Researcher: The target is the ribosomal-processing cysteine protease Prp from Lapidilactobacillus: MIQVVLHHEGDLTTPIDGYRIYGHANYAEKGQDIVCAAVSVLSVTITDELEAPIIESHSDNTLGVTQFKDCPENRVLINALEHGLRSIQRDYGGFIAVNDATGGW

The starting nanobody, numbered sequentially like the target: QVQLQESGGGLVQAGGSLRLSCAASGSTIRGYLLGWYRQAPGKQRELVAVIFGSGTNYADSVKGRFTISRDNAKNTVYLQMDSLRPEDTAVYYCNALDLFGGEGEYWGQGTQVTVSS

This is the structural model for those sequences.
């Protein structure tokens, strides 16, 4: 199962200031896994457009992305990321989970 | 399946520069967490730098001296190494990690970098 943590600066009404994505969908075999493909394309495309993010690489195949600039363009990109990931969860809930975090990660 | 091949290693004097290349074949590496690792004699392999999308990070020992970059059109990742020191002497490995697809990790065979004082 793919795990997504959307981190908020303050409470859950504040902007997302970082995200972590880890795990594997195991929806289908490699090359046929549409859940993995959707998460991968969405993640790399949005991360590629963010201004100056820091990659927090962790053991156990975790992608962490933080410290991107707080600007209107990045807010639109992050909203698109969130919306896309929750839409995948809606259709493939057994293979991806999207959760929110505040404070410590 | 991804195959990684490093190049650009060699012997260089302290204070010099080298640029390592890692050419990928078999599949695009755009969606992978890409990195450079190094292993000096008698030491554990250590992370040097990572890149995902436009985001990067570096080991503290190389910050300000090394720069990771990528060229998606060439399916290649680079490590620019400036202000080299004898302690940078190691075999440098390229790594590609499939974070979401379950294909795991791919490693290159390594390229030797030797920095003489």
């Amino acid at each position: 199962m793919i795990q997504v943590v959307l981190h908020h600066e303050g409470d859950l009404t504040t902007p997302i200031d970082g995200y972590r994505i880890y795990g594997h969908a195991n929806y289908a075999e490699k090359g046929q896994d549409i859940v993995c493909a959707a998460v991968s394309v969405l993640s790399v495309t949005i991360t590629d457009e963010l201004e100056a993010p820091i990659i927090e690489s962790h053991s156990d195949n975790t992608l962490g992305v933080t410290q991107f600039k707080d600007c209107p363009e990045n807010r639109v990109l992050i909203n698109a990321l969130e919306h896309g990931l929750r839409s995948i969860q809606r259709d493939y809930g057994g293979f991806i989970a999207v959760n929110d975090a505040t404070g410590g990660w | 399946q991804v195959q990684l091949q490093e190049s650009g290693g060699g012997l260089v004097q302290a204070g010099g520069s080298l640029r390592l290349s890692c050419a990928a074949s078999g599949s695009t590496i755009r969606g992978y967490l890409l990195g450079w690792y190094r292993q000096a004699p008698g030491k554990q392999r250590e992370l040097v730098a990572v890149i995902f999308g436009s985001g990067t990070n570096y080991a503290d020992s190389v910050k300000g001296r090394f720069t990771i970059s990528r060229d998606n059109a060439k399916n290649t990742v680079y490590l620019q190494m400036d202000s080299l020191r004898p302690e940078d002497t190691a075999v440098y490995y390229c790594n590609a990690l499939d974070l979401f697809g379950g294909e795991g990790e791919y490693w290159g065979q390594g390229t030797q970098v030797t920095v003489s004082s």

Modeller: The structures and binding effects here, however plausible, are computed rather than measured.

Researcher: The first round is E103D, in the binder's CDR3. True or false: it would cost the binder some of its binding to the target.

Modeller: False; predicted binding is retained. E103 rests against K30 in a target loop. The shorter aspartate keeps that contact and adds a salt bridge, but with no clear benefit, so the starting design remains the reference.

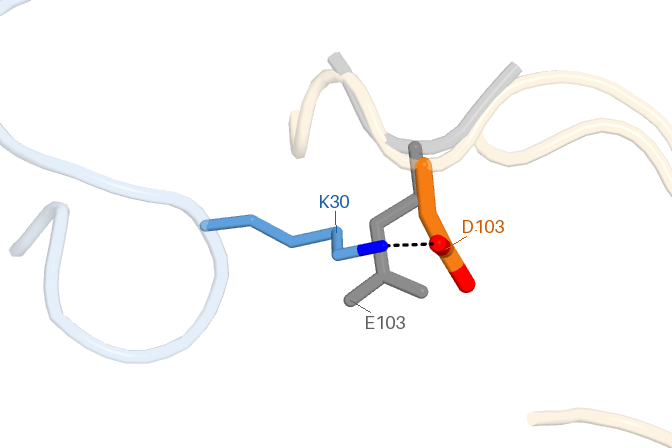
E103D beside target K30, with the old side chain gray, the new one orange and the target's residues blue. These views use one predicted model apiece and draw its polar contacts as dashes; the text follows the consensus of the predictions, so the two can differ.

Researcher: Does the S54H variant, in CDR2, hold on to the target more tightly?

Modeller: Seemingly not; its predicted grip loosens greatly. S54 sits against target D48 and hydrogen-bonds to the backbone of T47, D48 and L50, where a helix ends. With histidine, the binder has no reliable placement. A small hydroxyl suits such a niche, and a ring is probably too bulky.

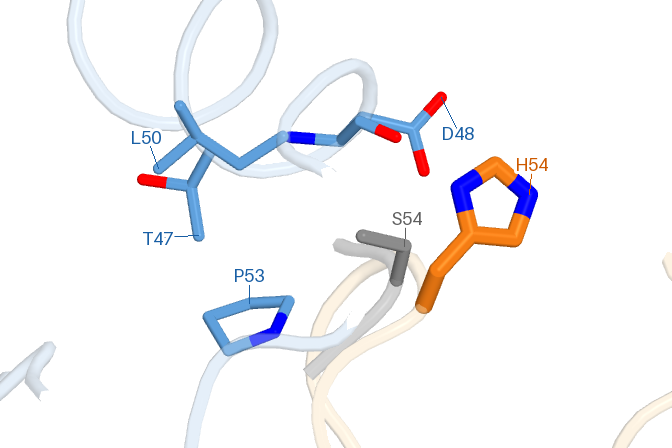
S54H with target T47, D48, L50 and P53.

Researcher: Give a verdict on S54F with T56W, both in CDR2: tighter, looser, or same binding?

Modeller: Much looser, by prediction, with no dependable binding mode. Phenylalanine cannot make the serine's side-chain hydrogen bonds, and tryptophan adds bulk where T56 pairs backbone to backbone with target I55. Either could be responsible, though the result fits a need for something small at 54.

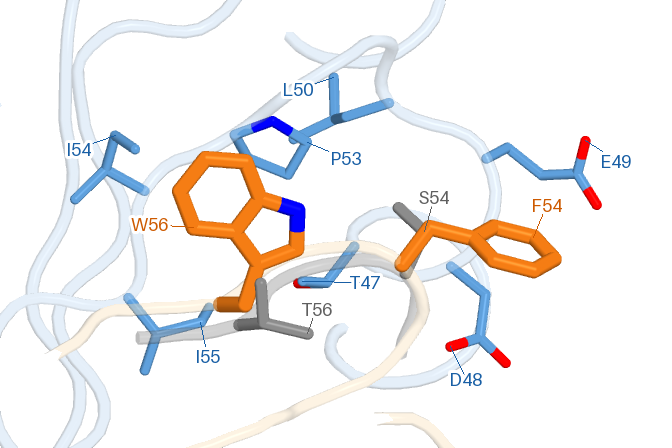
S54F and T56W with target residues T47 through L50 and P53 through I55.

Researcher: Next is G31F, in CDR1. True or false: it would cost some binding.

Modeller: False; it is predicted to gain binding. The glycine only grazes S40 and V44 on the target helix, whereas phenylalanine lies against S40, V41 and V44, plausibly covering exposed nonpolar surface. Binder R30 also gains a hydrogen bond to target T45, and binder D98 a salt bridge to target K30. This variant becomes the reference.

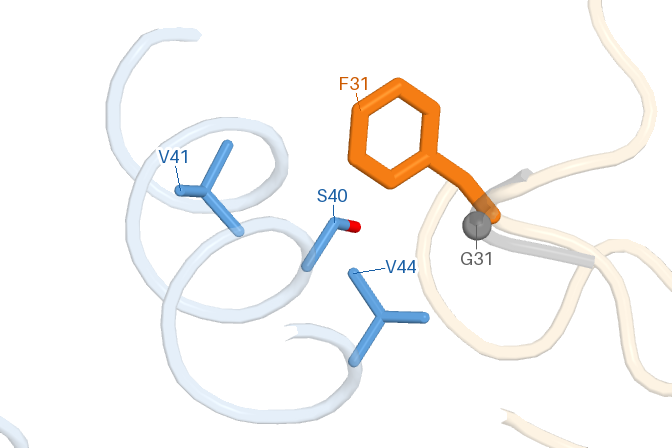
G31F with target S40, V41 and V44.

Researcher: Does the E105P variant, in CDR3, hold on more tightly?

Modeller: Seemingly not; its modelled grip loosens. Neither residue at 105 touches the target consistently, yet binder R30 loses its contact with target V44 and its hydrogen bond to T45. Proline may constrain the loop unhelpfully, but the contacts don't show how that would reach CDR1.

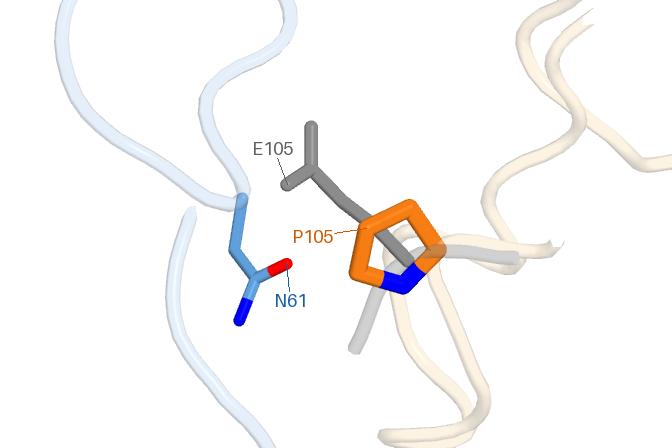
E105P with target N61.

Researcher: Your verdict on F52M with G55V, in CDR2: tighter, looser, or the same?

Modeller: Far looser in the prediction, which finds no convincing complex. F52 bridges the target's helix, at S43, V44 and T47, and its strands, at I55 and L63. Methionine gives up that flat ring. Valine adds branching where G55 just brushes target P53 and I55, and may strain the turn. Their effects can't be separated.

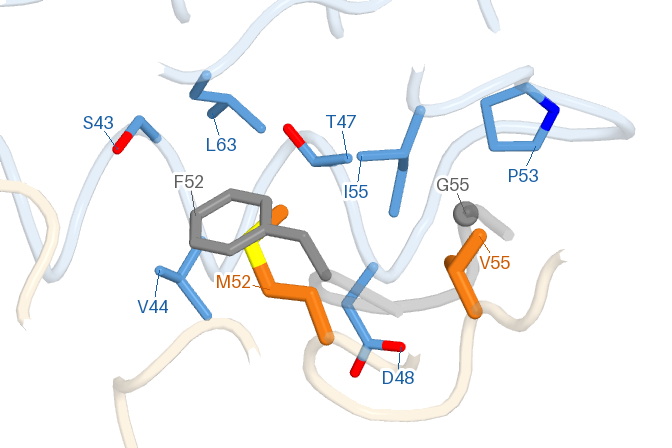
F52M and G55V with target S43, V44, T47, D48, P53, I55 and L63.

Researcher: True or false: L99F with G101S, in CDR3, would cost some binding.

Modeller: True, predicted binding drops. L99 leans on target L63; phenylalanine extends that to N61 and T62 and makes a backbone hydrogen bond to H24. Serine at 101, like the glycine, only skims H24 and C36, and no longer brushes K30. Binder R30 loses its hydrogen bond to target T45, which may matter, but more contact at 99 does not make this pair better.

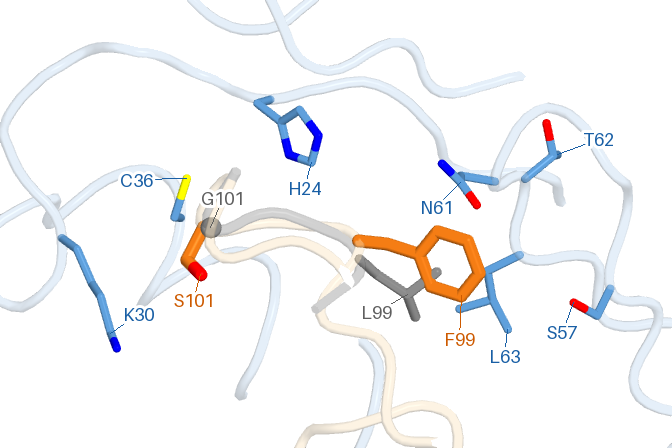
L99F and G101S with target H24, K30, C36, S57, N61, T62 and L63.

Researcher: Does a variant with F52Y in CDR2 and F100L in CDR3 hold on more tightly?

Modeller: Seemingly not; its predicted grip is far weaker, and its position is uncertain. Tyrosine adds a hydroxyl to the ring between helix and strands. Leucine removes the ring that nestles against target I21, V39, S40 and S43. Both mutations alter extensively engaged residues, so this round alone can't assign blame.

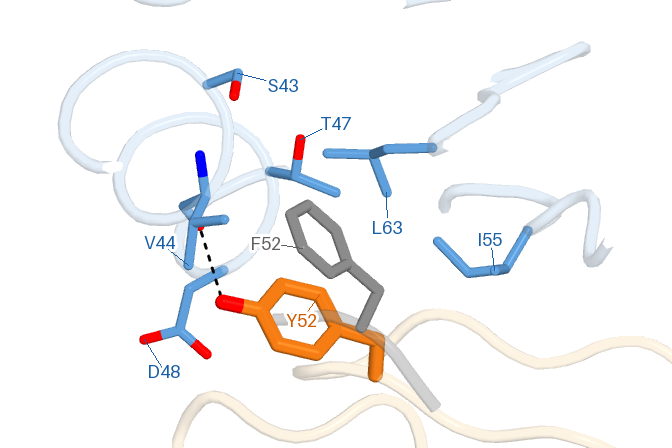
F52Y with target S43, V44, T47, D48, I55 and L63.

Researcher: And F52Y with D98E, in CDR3: tighter, looser, or the same?

Modeller: Tighter, as modelled. Y52 keeps the phenylalanine's contacts and adds hydrogen bonds to target S43 and the backbone of V44. E98 loses the aspartate's salt bridge to target K30 and finds no lasting partner, while binder F100 gains a backbone hydrogen bond with target A25. Tyrosine looks well suited to this partly polar surface, though its share of the gain isn't isolated. Both mutations enter the reference, and suspicion for the previous round shifts to F100L.

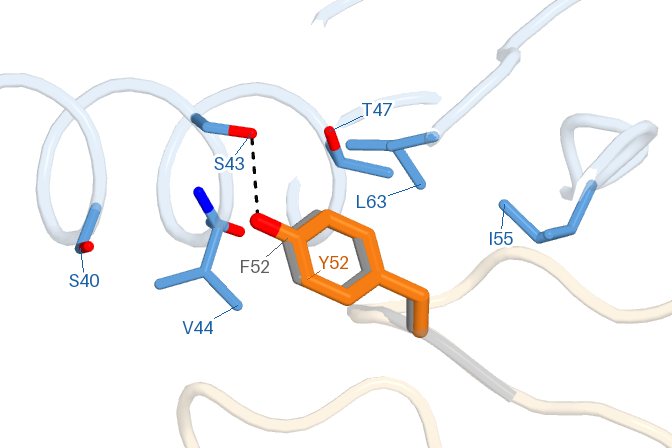
F52Y with target S40, S43, V44, T47, I55 and L63.

Researcher: True or false: N57V in CDR2 with E103R in CDR3 would cost some binding.

Modeller: True, a great deal is predicted to go, and no trustworthy arrangement emerges. N57 hydrogen-bonds to the backbone of target I55, which a valine side chain cannot do. E103 has no regular partner in this reference, but arginine reverses its charge and might be repelled by target K30. Either or both could contribute.

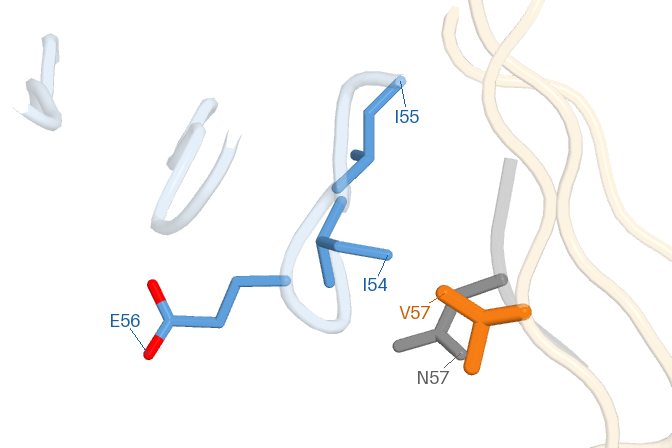
N57V with target I54, I55 and E56.

Researcher: Does the variant with L33T in CDR1 and G53R in CDR2 hold on more tightly?

Modeller: Seemingly not; the computed grip loosens drastically, leaving no well-defined complex. L33 lightly touches target I55 and S57, and G53 lightly touches V44 and D48. Arginine might pair with D48, but there may be no room so close to the helix. Threonine also removes nonpolar bulk, so the cause stays open.

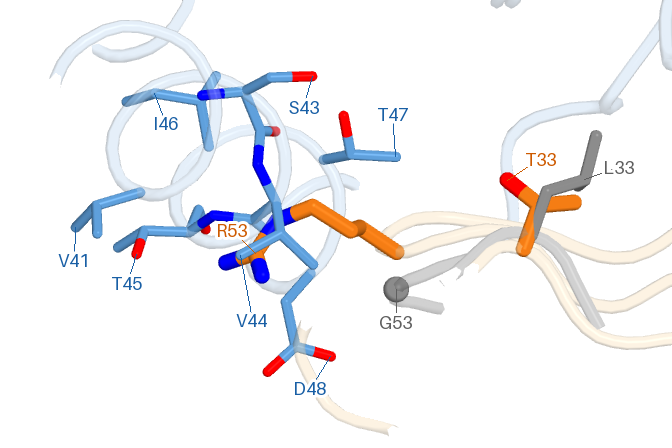
G53R and L33T, with the variant laid onto the earlier design's pose, beside target V41 and S43 through D48.

Researcher: What about E103D on the current reference: tighter, looser, or the same?

Modeller: About the same, by prediction. This time neither acid keeps a contact with the target. Binder V50 picks up target H58, to no evident advantage. The length of this side chain seems to matter little, and the reference stands.

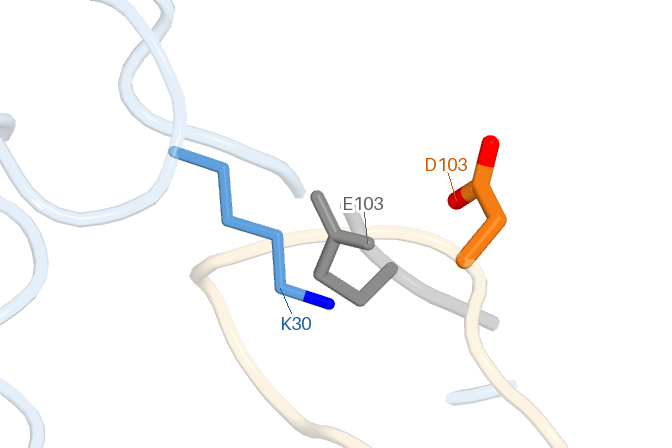
E103D with target K30.

Researcher: True or false: F100L by itself would cost some binding.

Modeller: True, and the predicted loss is large. In this reference F100 touches target I2, I21, V39, S40, S43 and L63, and its backbone bonds with A25. Leucine retains I21, S40 and L63, bonding its backbone to S40 and N61 instead, and the binder shifts. Binder R30 trades its hydrogen bond to target T45 for salt bridges with D48 and E49, while F31 leaves target S40 and V41. The ring probably fills a hollow that sets the binder's position, and the new salt bridges don't compensate.

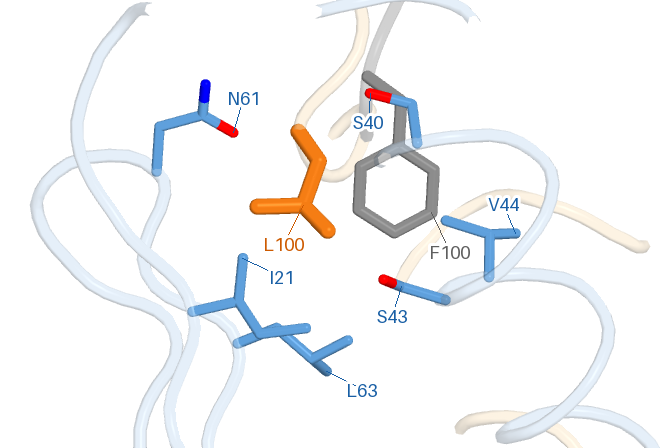
F100L, with the old binder laid onto the new pose, beside target I21, S40, S43, V44, N61 and L63.

Researcher: Does the variant with L97M and G101E, both in CDR3, hold on more tightly?

Modeller: Seemingly yes, according to the prediction. L97 scarcely reaches target H58 and N61, whereas the longer methionine settles against H58, S59 and N61. Glutamate turns the glycine's faint contacts into firm ones with target K30 and C36, plus a hydrogen bond to the backbone of target G31. Binder E98 gains a backbone hydrogen bond to target N61, although G102 loses its own to H24. Extra reach plausibly helps at both positions, but the credit belongs to the pair, which joins the reference.

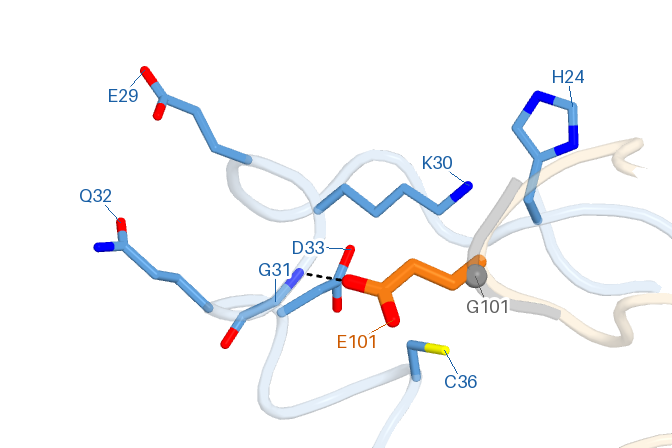
G101E with target H24, E29 through D33, and C36.

Researcher: Your verdict on E98W, in CDR3: tighter, looser, or the same?

Modeller: Much looser, as computed. E98 now has a salt bridge to target K30 as well as its backbone bond to N61. Tryptophan has neither and lies against S40 instead. Binder F100 and E103 find new contacts, but R30 loses target V44 and T45, and F31 loses S40. Since E98 was acceptable earlier without the salt bridge, bulk displacing CDR1 may matter as much as the missing charge.

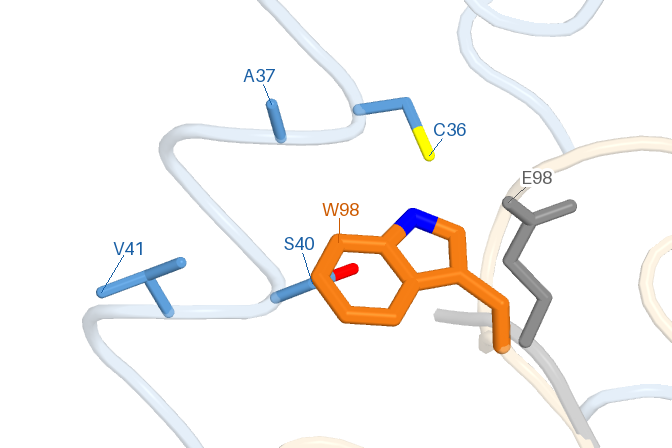
E98W, with the old binder laid onto the new pose, beside target C36, A37, S40 and V41.

Researcher: True or false: Y52D, in CDR2, would cost some binding.

Modeller: True; predicted binding falls sharply, and the binder has no credible seat on the target. Aspartate can accept hydrogen bonds, but it is too short to replace the ring across target S43, V44, T47, I55 and L63. It probably also puts a charge into largely nonpolar surroundings.

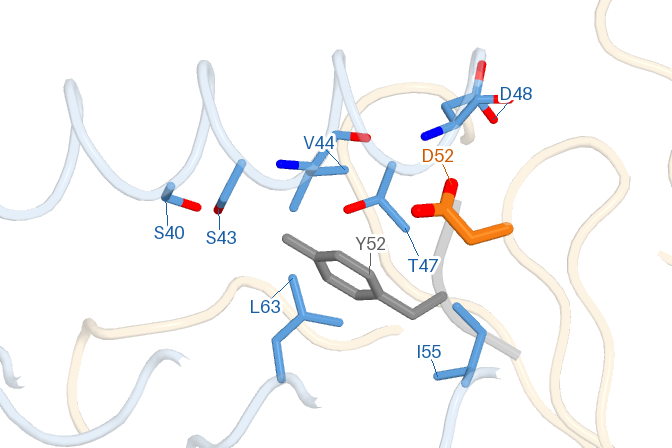
Y52D with target S40, S43, V44, T47, D48, I55 and L63.

Researcher: Does the F100I variant, in CDR3, hold on more tightly?

Modeller: Seemingly not; its expected grip is far looser. Isoleucine keeps target I21 and touches L63, but gives up V39, S40 and S43 on the helix. The losses spread: binder Y52 no longer rests on target S43, S54 loses its backbone bond to D48, and E101 leaves K30. As with leucine, being hydrophobic seems insufficient without the ring's size and shape.

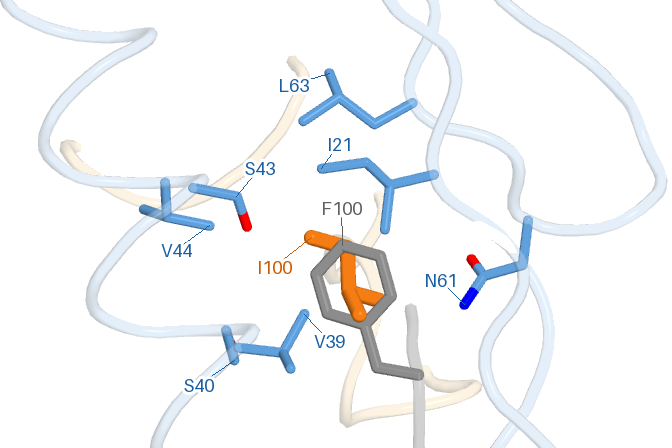
F100I with target I21, V39, S40, S43, V44, N61 and L63.

Researcher: Y52L in CDR2 with L99Q in CDR3: tighter, looser, or the same?

Modeller: Far looser, by prediction. Leucine at 52 still meets target V44, I55 and L63, but loses S43, T47 and the tyrosine's hydrogen bonds. L99 sits against target N61 and L63, whereas the polar glutamine only grazes S40, T62 and L63. Binder R30, F31 and S54 also lose contacts along the helix, despite small additions in CDR3. Both mutations plausibly weaken the nonpolar core, and neither is carried forward.

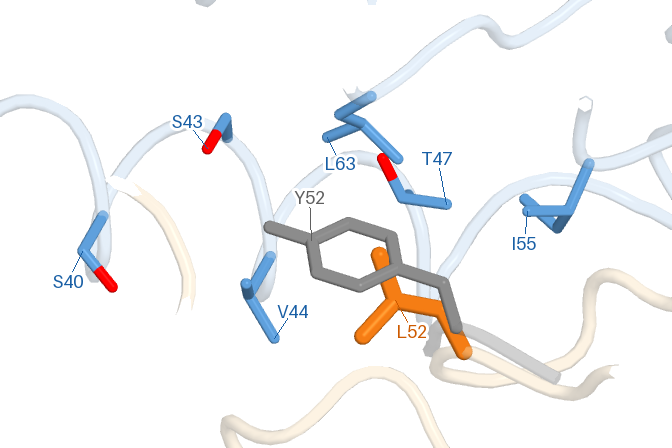
Y52L with target S40, S43, V44, T47, I55 and L63.

Researcher: Which design comes out best overall?

Modeller: The one carrying G31F, F52Y, L97M, D98E and G101E. It is predicted to bind far better than the start, with a confidently modelled interface.

Its sequence is: QVQLQESGGGLVQAGGSLRLSCAASGSTIRFYLLGWYRQAPGKQRELVAVIYGSGTNYADSVKGRFTISRDNAKNTVYLQMDSLRPEDTAVYYCNAMELFEGEGEYWGQGTQVTVSS

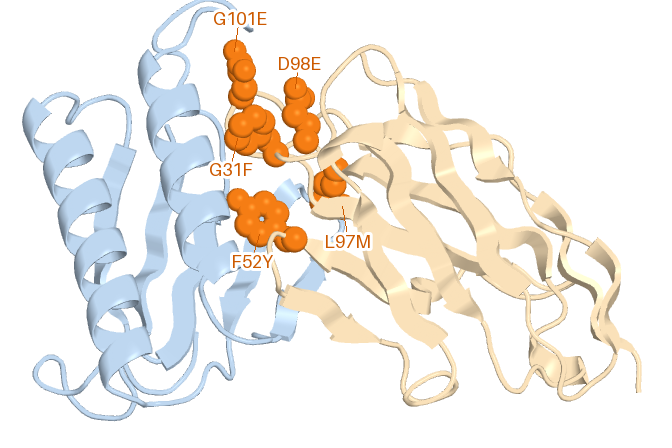
The whole final complex, with the target pale blue, the binder pale orange and the side chains that differ from the start as orange spheres.

Researcher: So what does this target want from a binder?

Modeller: The predictions favor aromatic rings along its helix. Binder F100 fits against target I21, V39, S40 and S43, and neither leucine nor isoleucine can stand in. Position 52 spans the helix and target I55 and L63, with tyrosine supplying hydrogen bonds as well. F31 covers target S40, V41 and V44, and is the one gain traced to a single mutation.

Around those rings, they favor a small hydrogen-bonding serine at binder 54, T56 and N57 bonded to the backbone of the target strand at I55, and R30 reaching target T45. In CDR3, the preferred combination is methionine at 97, leucine at 99, and acids at 98 and 101 near target K30, although these were not established individually.

They argue against removing the rings at 52 or 100, putting bulk at 54 or 98, and introducing proline at 105. Enlarging the glycines at 53 and 55 is suspect too, though seen only in pairs. A new salt bridge counts for little in these predictions if the rings lose their fit against the helix.